Biochemist: The target is a GNAT family N-acetyltransferase from Streptomyces: MTTLRALTPADASGIRRIYSGAAVTYLMRPEMTASEAEAYVARVIEWSRAAPVAQYVLGVDVAGDLVGVVKLGRRPAGHGRVSYVLREDVWGRGYATAAVERLAAYAFTAAALESLGAKHHPDNPASGRVLTKAGFTCLGADGGFVHYWLDRDGRRESSGQHREGPGVSPGRTRCPRGRSSR

The starting design is a 73-residue minibinder: MSEEEELELLNKGLRYYIAAAFFRDPGNDPDVIAVRFYVDPSLTDEEVIELGIEKLKKKGVPEEYKIILKRLN

Where do they meet?

Structural biologist: Mainly along the target's strands, where Leu139, His147 and Trp149 offer a packing surface among charged residues such as Arg81, Lys119 and Asp151. Every structure here is a computed model, so each binding outcome is predicted rather than measured.

Biochemist: What does the replacement K70I do in the binder's third strand?

Structural biologist: It is expected to help. Lys70 hydrogen-bonds to the backbone of target Cys138, whereas Ile70 rests against target Leu139 and His162. A nonpolar side chain probably suits the neighboring leucine better. This variant becomes the current lead.

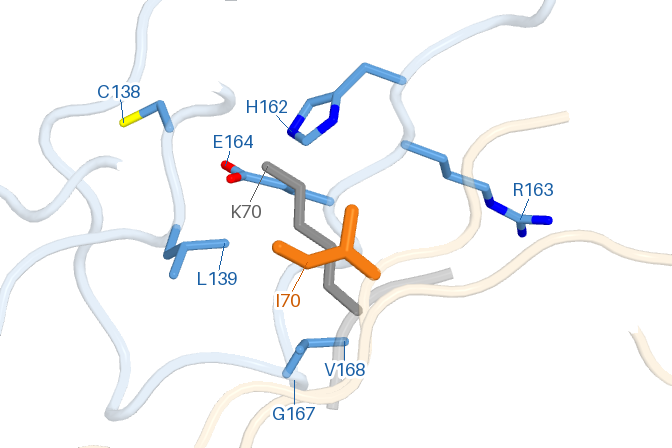
K70I near target Cys138, Leu139 and His162, with the old side chain gray, the new orange and target residues blue. In every panel, a dashed line is a polar contact in that particular model; only those that persist from model to model count as bonds in the text.

Biochemist: And A34L, in the second strand?

Structural biologist: Predicted binding is much weaker. Ala34 sits against target Trp149. Leucine also reaches target Leu139, but the binder shifts, and its Ile18 and Ala20 lose packing, suggesting too little room.

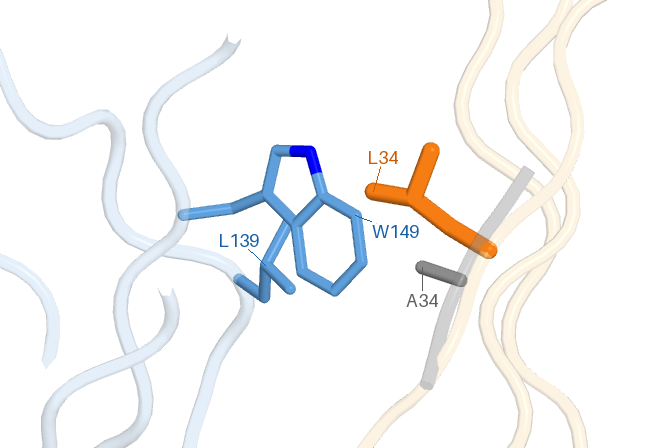
A34L beside target Leu139 and Trp149.

Biochemist: What about R36V, further along that strand?

Structural biologist: It is expected to hurt considerably. Arg36 lies against target Trp149 and forms a salt bridge with target Asp151. Short, uncharged valine does neither, which likely outweighs the contacts gained elsewhere.

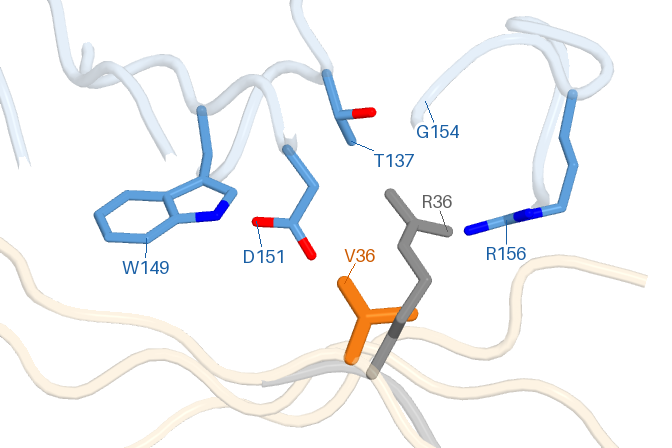
R36V with target Trp149 and Asp151.

Biochemist: How does E3D fare in the first helix?

Structural biologist: Predicted binding is essentially unchanged. Glu3 only grazes target Arg156, and aspartate makes no lasting contact, so little seems at stake. Glu3 stays.

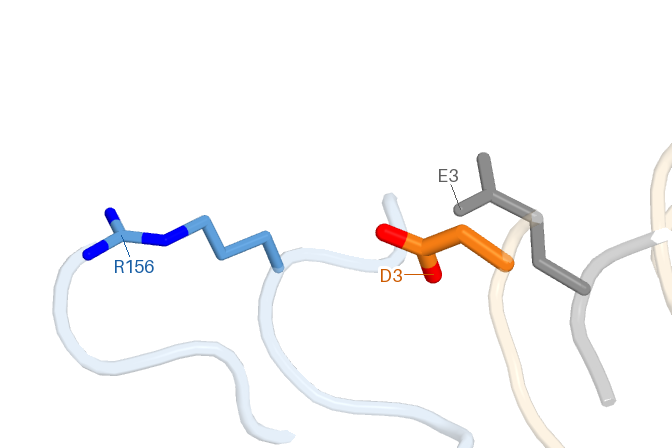
E3D near target Arg156.

Biochemist: And R24H, in the first strand?

Structural biologist: This variant is predicted to bind more weakly. Arginine brushes target Gly143, and histidine brushes both it and Asp142. The binder moves, and its Pro30 loses a backbone hydrogen bond to target Lys119, which may explain the cost.

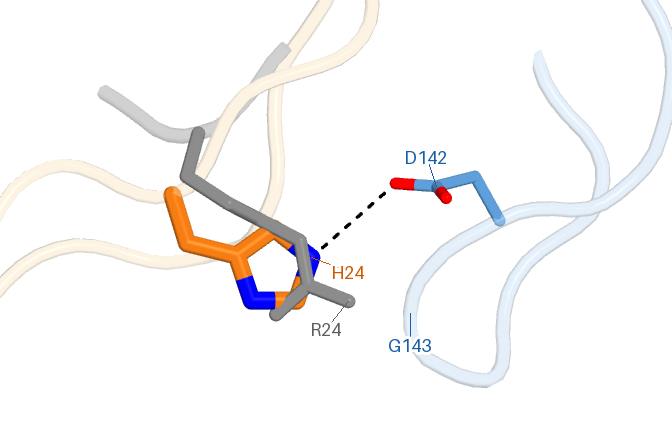
R24H beside target Asp142 and Gly143.

Biochemist: What happens with A20H, on the same strand?

Structural biologist: It is expected to be a weaker binder. Histidine keeps alanine's contact with target Leu139 and adds a hydrogen bond to that residue's backbone. However, binder Lys66 loses its salt bridge to target Asp142, possibly the price of accommodating the ring.

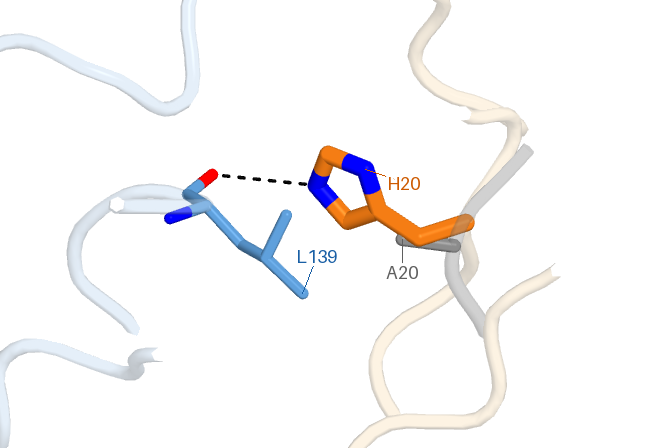
A20H with target Leu139.

Biochemist: And P30R, in the second strand?

Structural biologist: Predicted binding is far weaker. Pro30 nestles against target Gly143 and Phe145. Arginine gains a salt bridge to target Asp142 but leaves Phe145 as the binder shifts. Proline's rigid ring probably fits this aromatic surface better.

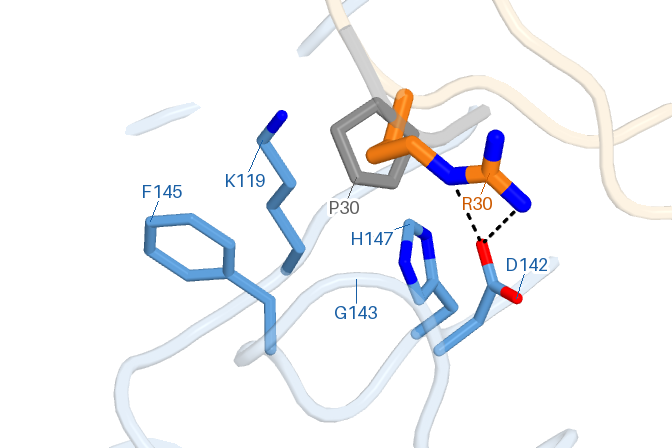
P30R among target Lys119, Asp142, Gly143 and Phe145.

Biochemist: What of R71Y, in the third strand?

Structural biologist: That replacement is expected to hurt. Arg71 sits near the similarly charged target Arg163, while tyrosine meets target Pro166 in an altered pose. The exchange sounds favorable, so the contacts don't explain this result.

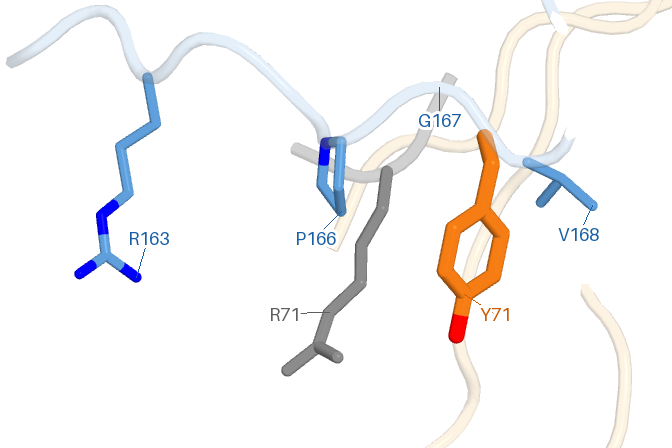
R71Y near target Arg163 and Pro166.

Biochemist: And S2Q, in the opening loop?

Structural biologist: It is expected to make little difference. The binder repositions, but neither serine nor glutamine holds a contact with the target. Ser2 stays.

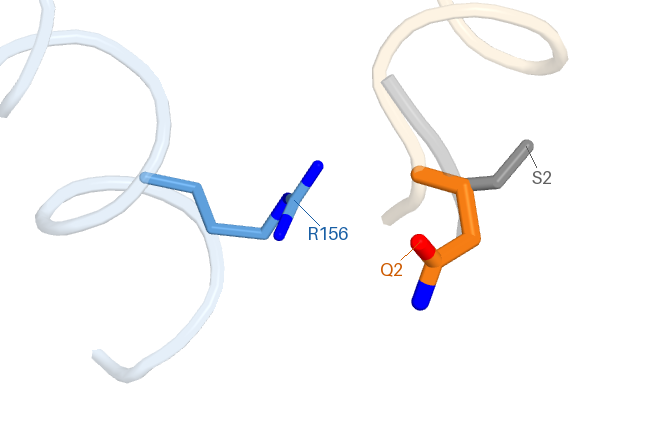
S2Q with target Arg156.

Biochemist: How about V32A, in the second strand?

Structural biologist: This variant is predicted to bind more tightly. Val32 touches target Leu139 and His147 and makes a backbone hydrogen bond to target His79. Alanine keeps only the His147 contact, but the binder resettles, bringing its Phe22, Ile33 and Ala34 against target Gly140, His79 and Leu139, respectively. Less bulk may let those neighbors fit better. The current lead now carries K70I and V32A.

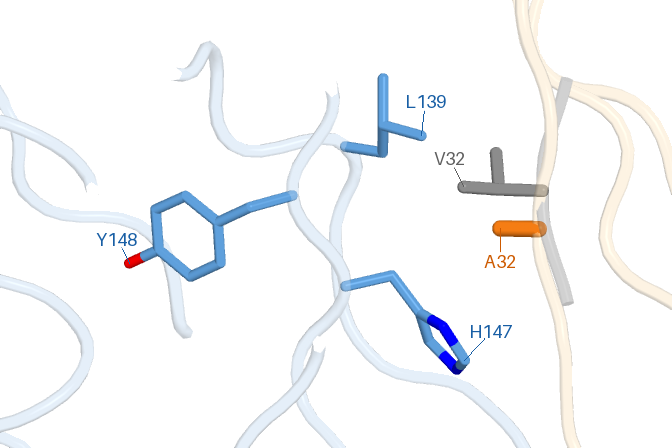
V32A beside target Leu139 and His147.

Biochemist: What does Y16K do in the first strand?

Structural biologist: Predicted binding stays about the same. Tyrosine's hydrogen bond to target Glu157 becomes a salt bridge, apparently an even trade. Tyr16 stays.

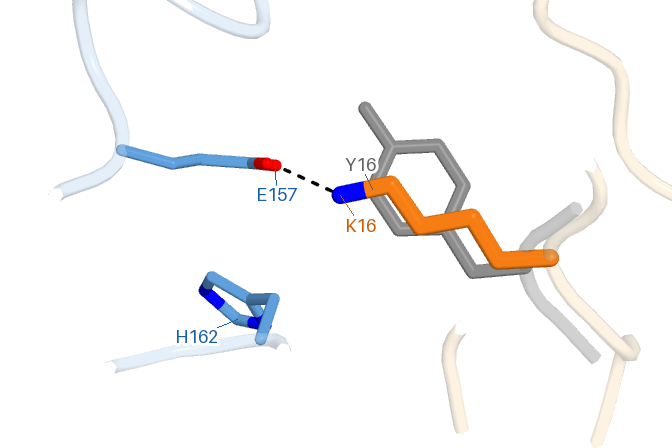
Y16K near target Glu157 and His162.

Biochemist: And A34W, in the second strand?

Structural biologist: It is expected to be a much weaker binder. Ala34 now fits against target Leu139 and Trp149, with a backbone hydrogen bond to the latter. Tryptophan yields no reliable model of the complex, so crowding is only a plausible explanation.

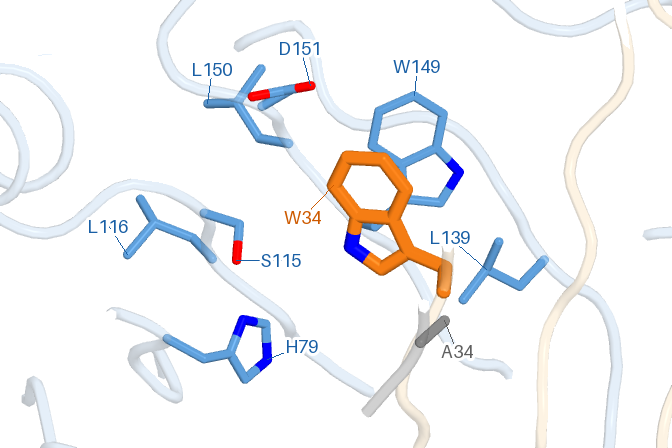
A34W among target His79, Leu139 and Trp149.

Biochemist: What about Y16F?

Structural biologist: It is expected neither to help nor to hurt. Without its hydroxyl, the ring loses hold of target Glu157, and the binder shifts, shedding salt bridges elsewhere. That hydrogen bond seems dispensable, though the current lead keeps tyrosine.

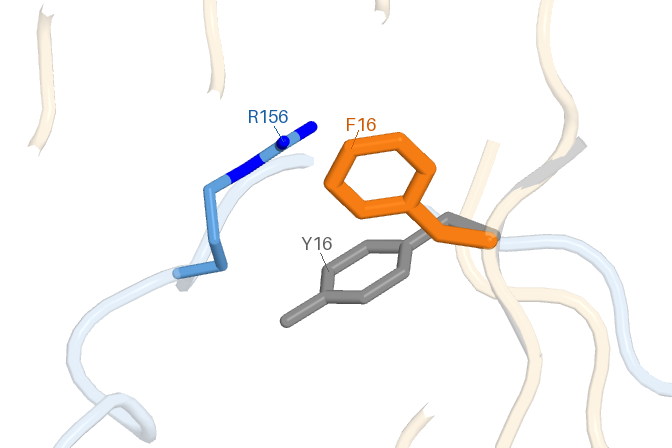
Y16F near target Arg156, with the old binder overlaid on the new pose.

Biochemist: And R24E?

Structural biologist: The variant is predicted to bind far more weakly. Arginine's faint contact with target Gly143 disappears, as does binder Ala34's backbone hydrogen bond to target Trp149. A preference for positive charge near target Asp142 would fit both this and histidine, but the direct contacts explain little.

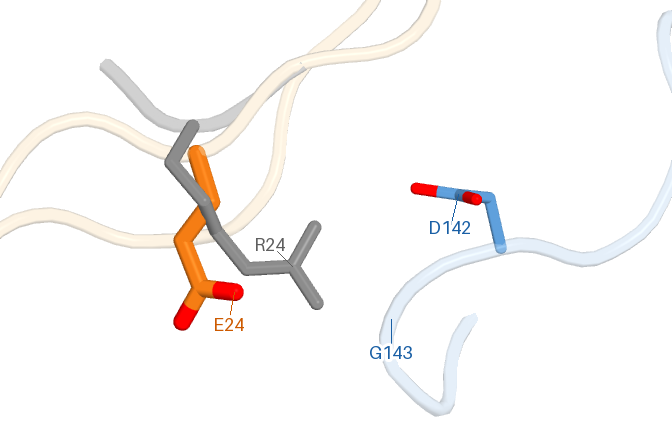
R24E with target Asp142 and Gly143.

Biochemist: How does A34V fare?

Structural biologist: It is expected to hurt greatly. Valine still touches target Leu139 and Trp149, but the binder moves and alanine's backbone hydrogen bond is lost. Even a small branched side chain seems to push the backbone away.

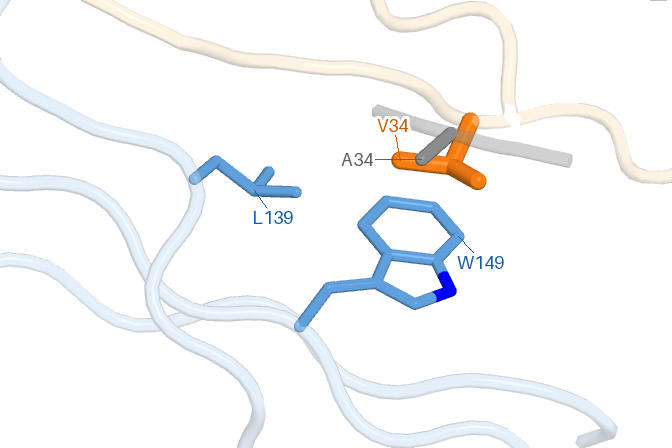
A34V beside target Leu139 and Trp149.

Biochemist: And D29E, in the second strand?

Structural biologist: Predicted binding holds level. Asp29 forms salt bridges with target Arg81 and Lys119, while glutamate merely skims Lys119. Those bridges may contribute little, or keeping the negative charge may suffice. Asp29 stays.

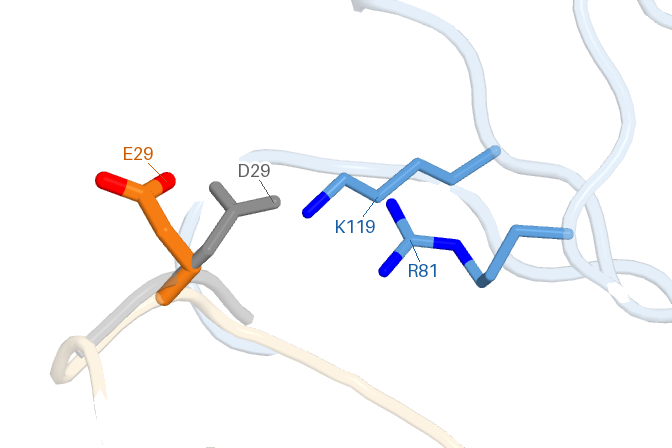
D29E near target Arg81 and Lys119.

Biochemist: What happens with A34M?

Structural biologist: Predicted binding is much weaker. Methionine keeps alanine's packing partners but loses the backbone hydrogen bond. As the binder shifts, its Ile18 leaves target Trp149 and its Ile33 leaves target His79. Flexibility apparently cannot offset the extra volume.

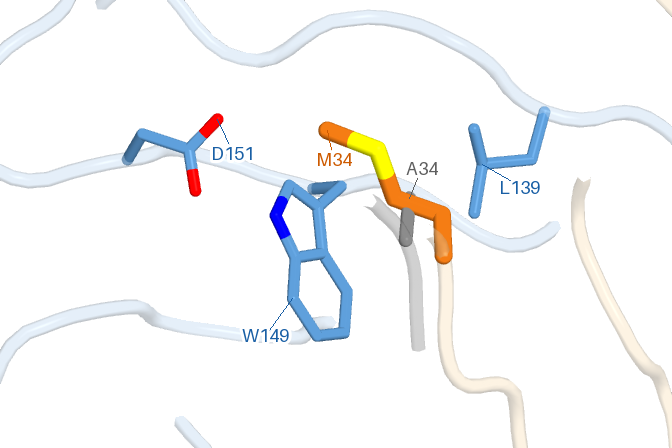
A34M with target Leu139, Trp149 and Asp151.

Biochemist: And R36H?

Structural biologist: It is expected to be a weaker binder. In a shifted pose, histidine retains arginine's packing against target Trp149 and Asp151 but loses the salt bridges to target Asp151 and Glu157. As with valine, the missing reach and charge probably matter.

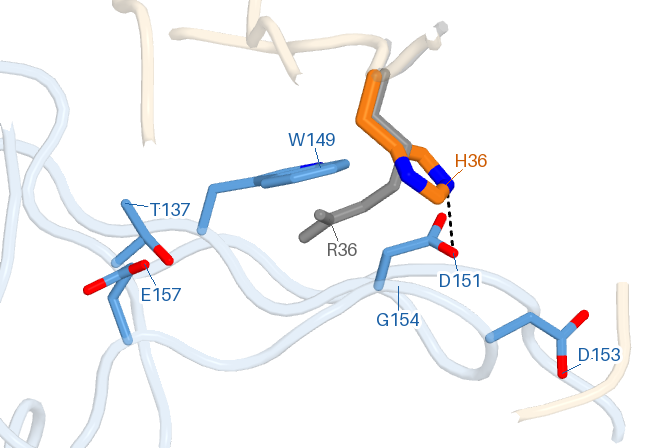
R36H among target Trp149, Asp151 and Glu157.

Biochemist: Which design comes out best overall?

Structural biologist: The one carrying K70I and V32A, predicted to bind far more tightly than the start, with a confidently modeled interface: MSEEEELELLNKGLRYYIAAAFFRDPGNDPDAIAVRFYVDPSLTDEEVIELGIEKLKKKGVPEEYKIILIRLN

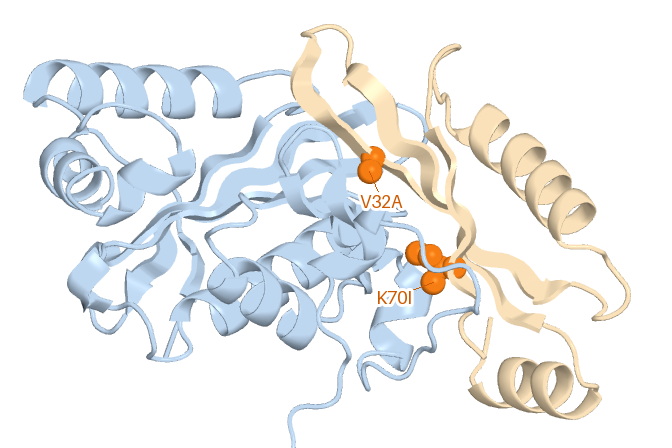
The final complex, with the target pale blue, the binder pale orange, and the K70I and V32A side chains as orange spheres.

Biochemist: So what does this target want from a binder?

Structural biologist: The predictions favor closely fitting nonpolar side chains over target Leu139, His147 and Trp149: small alanines at binder positions 20, 32 and 34, accompanied by Ile70 and the untested Ile18 and Phe22. They also favor binder Pro30 against target Phe145, a long, positive Arg36 reaching target Asp151 and Glu157, and, for less obvious reasons, binder Arg24 and Arg71. Binder positions 2, 3, 16 and 29 tolerate the replacements tried.

They argue against enlarging binder Ala34, shortening Arg36 or making position 24 negative, and against gaining a polar contact at the expense of the surrounding fit.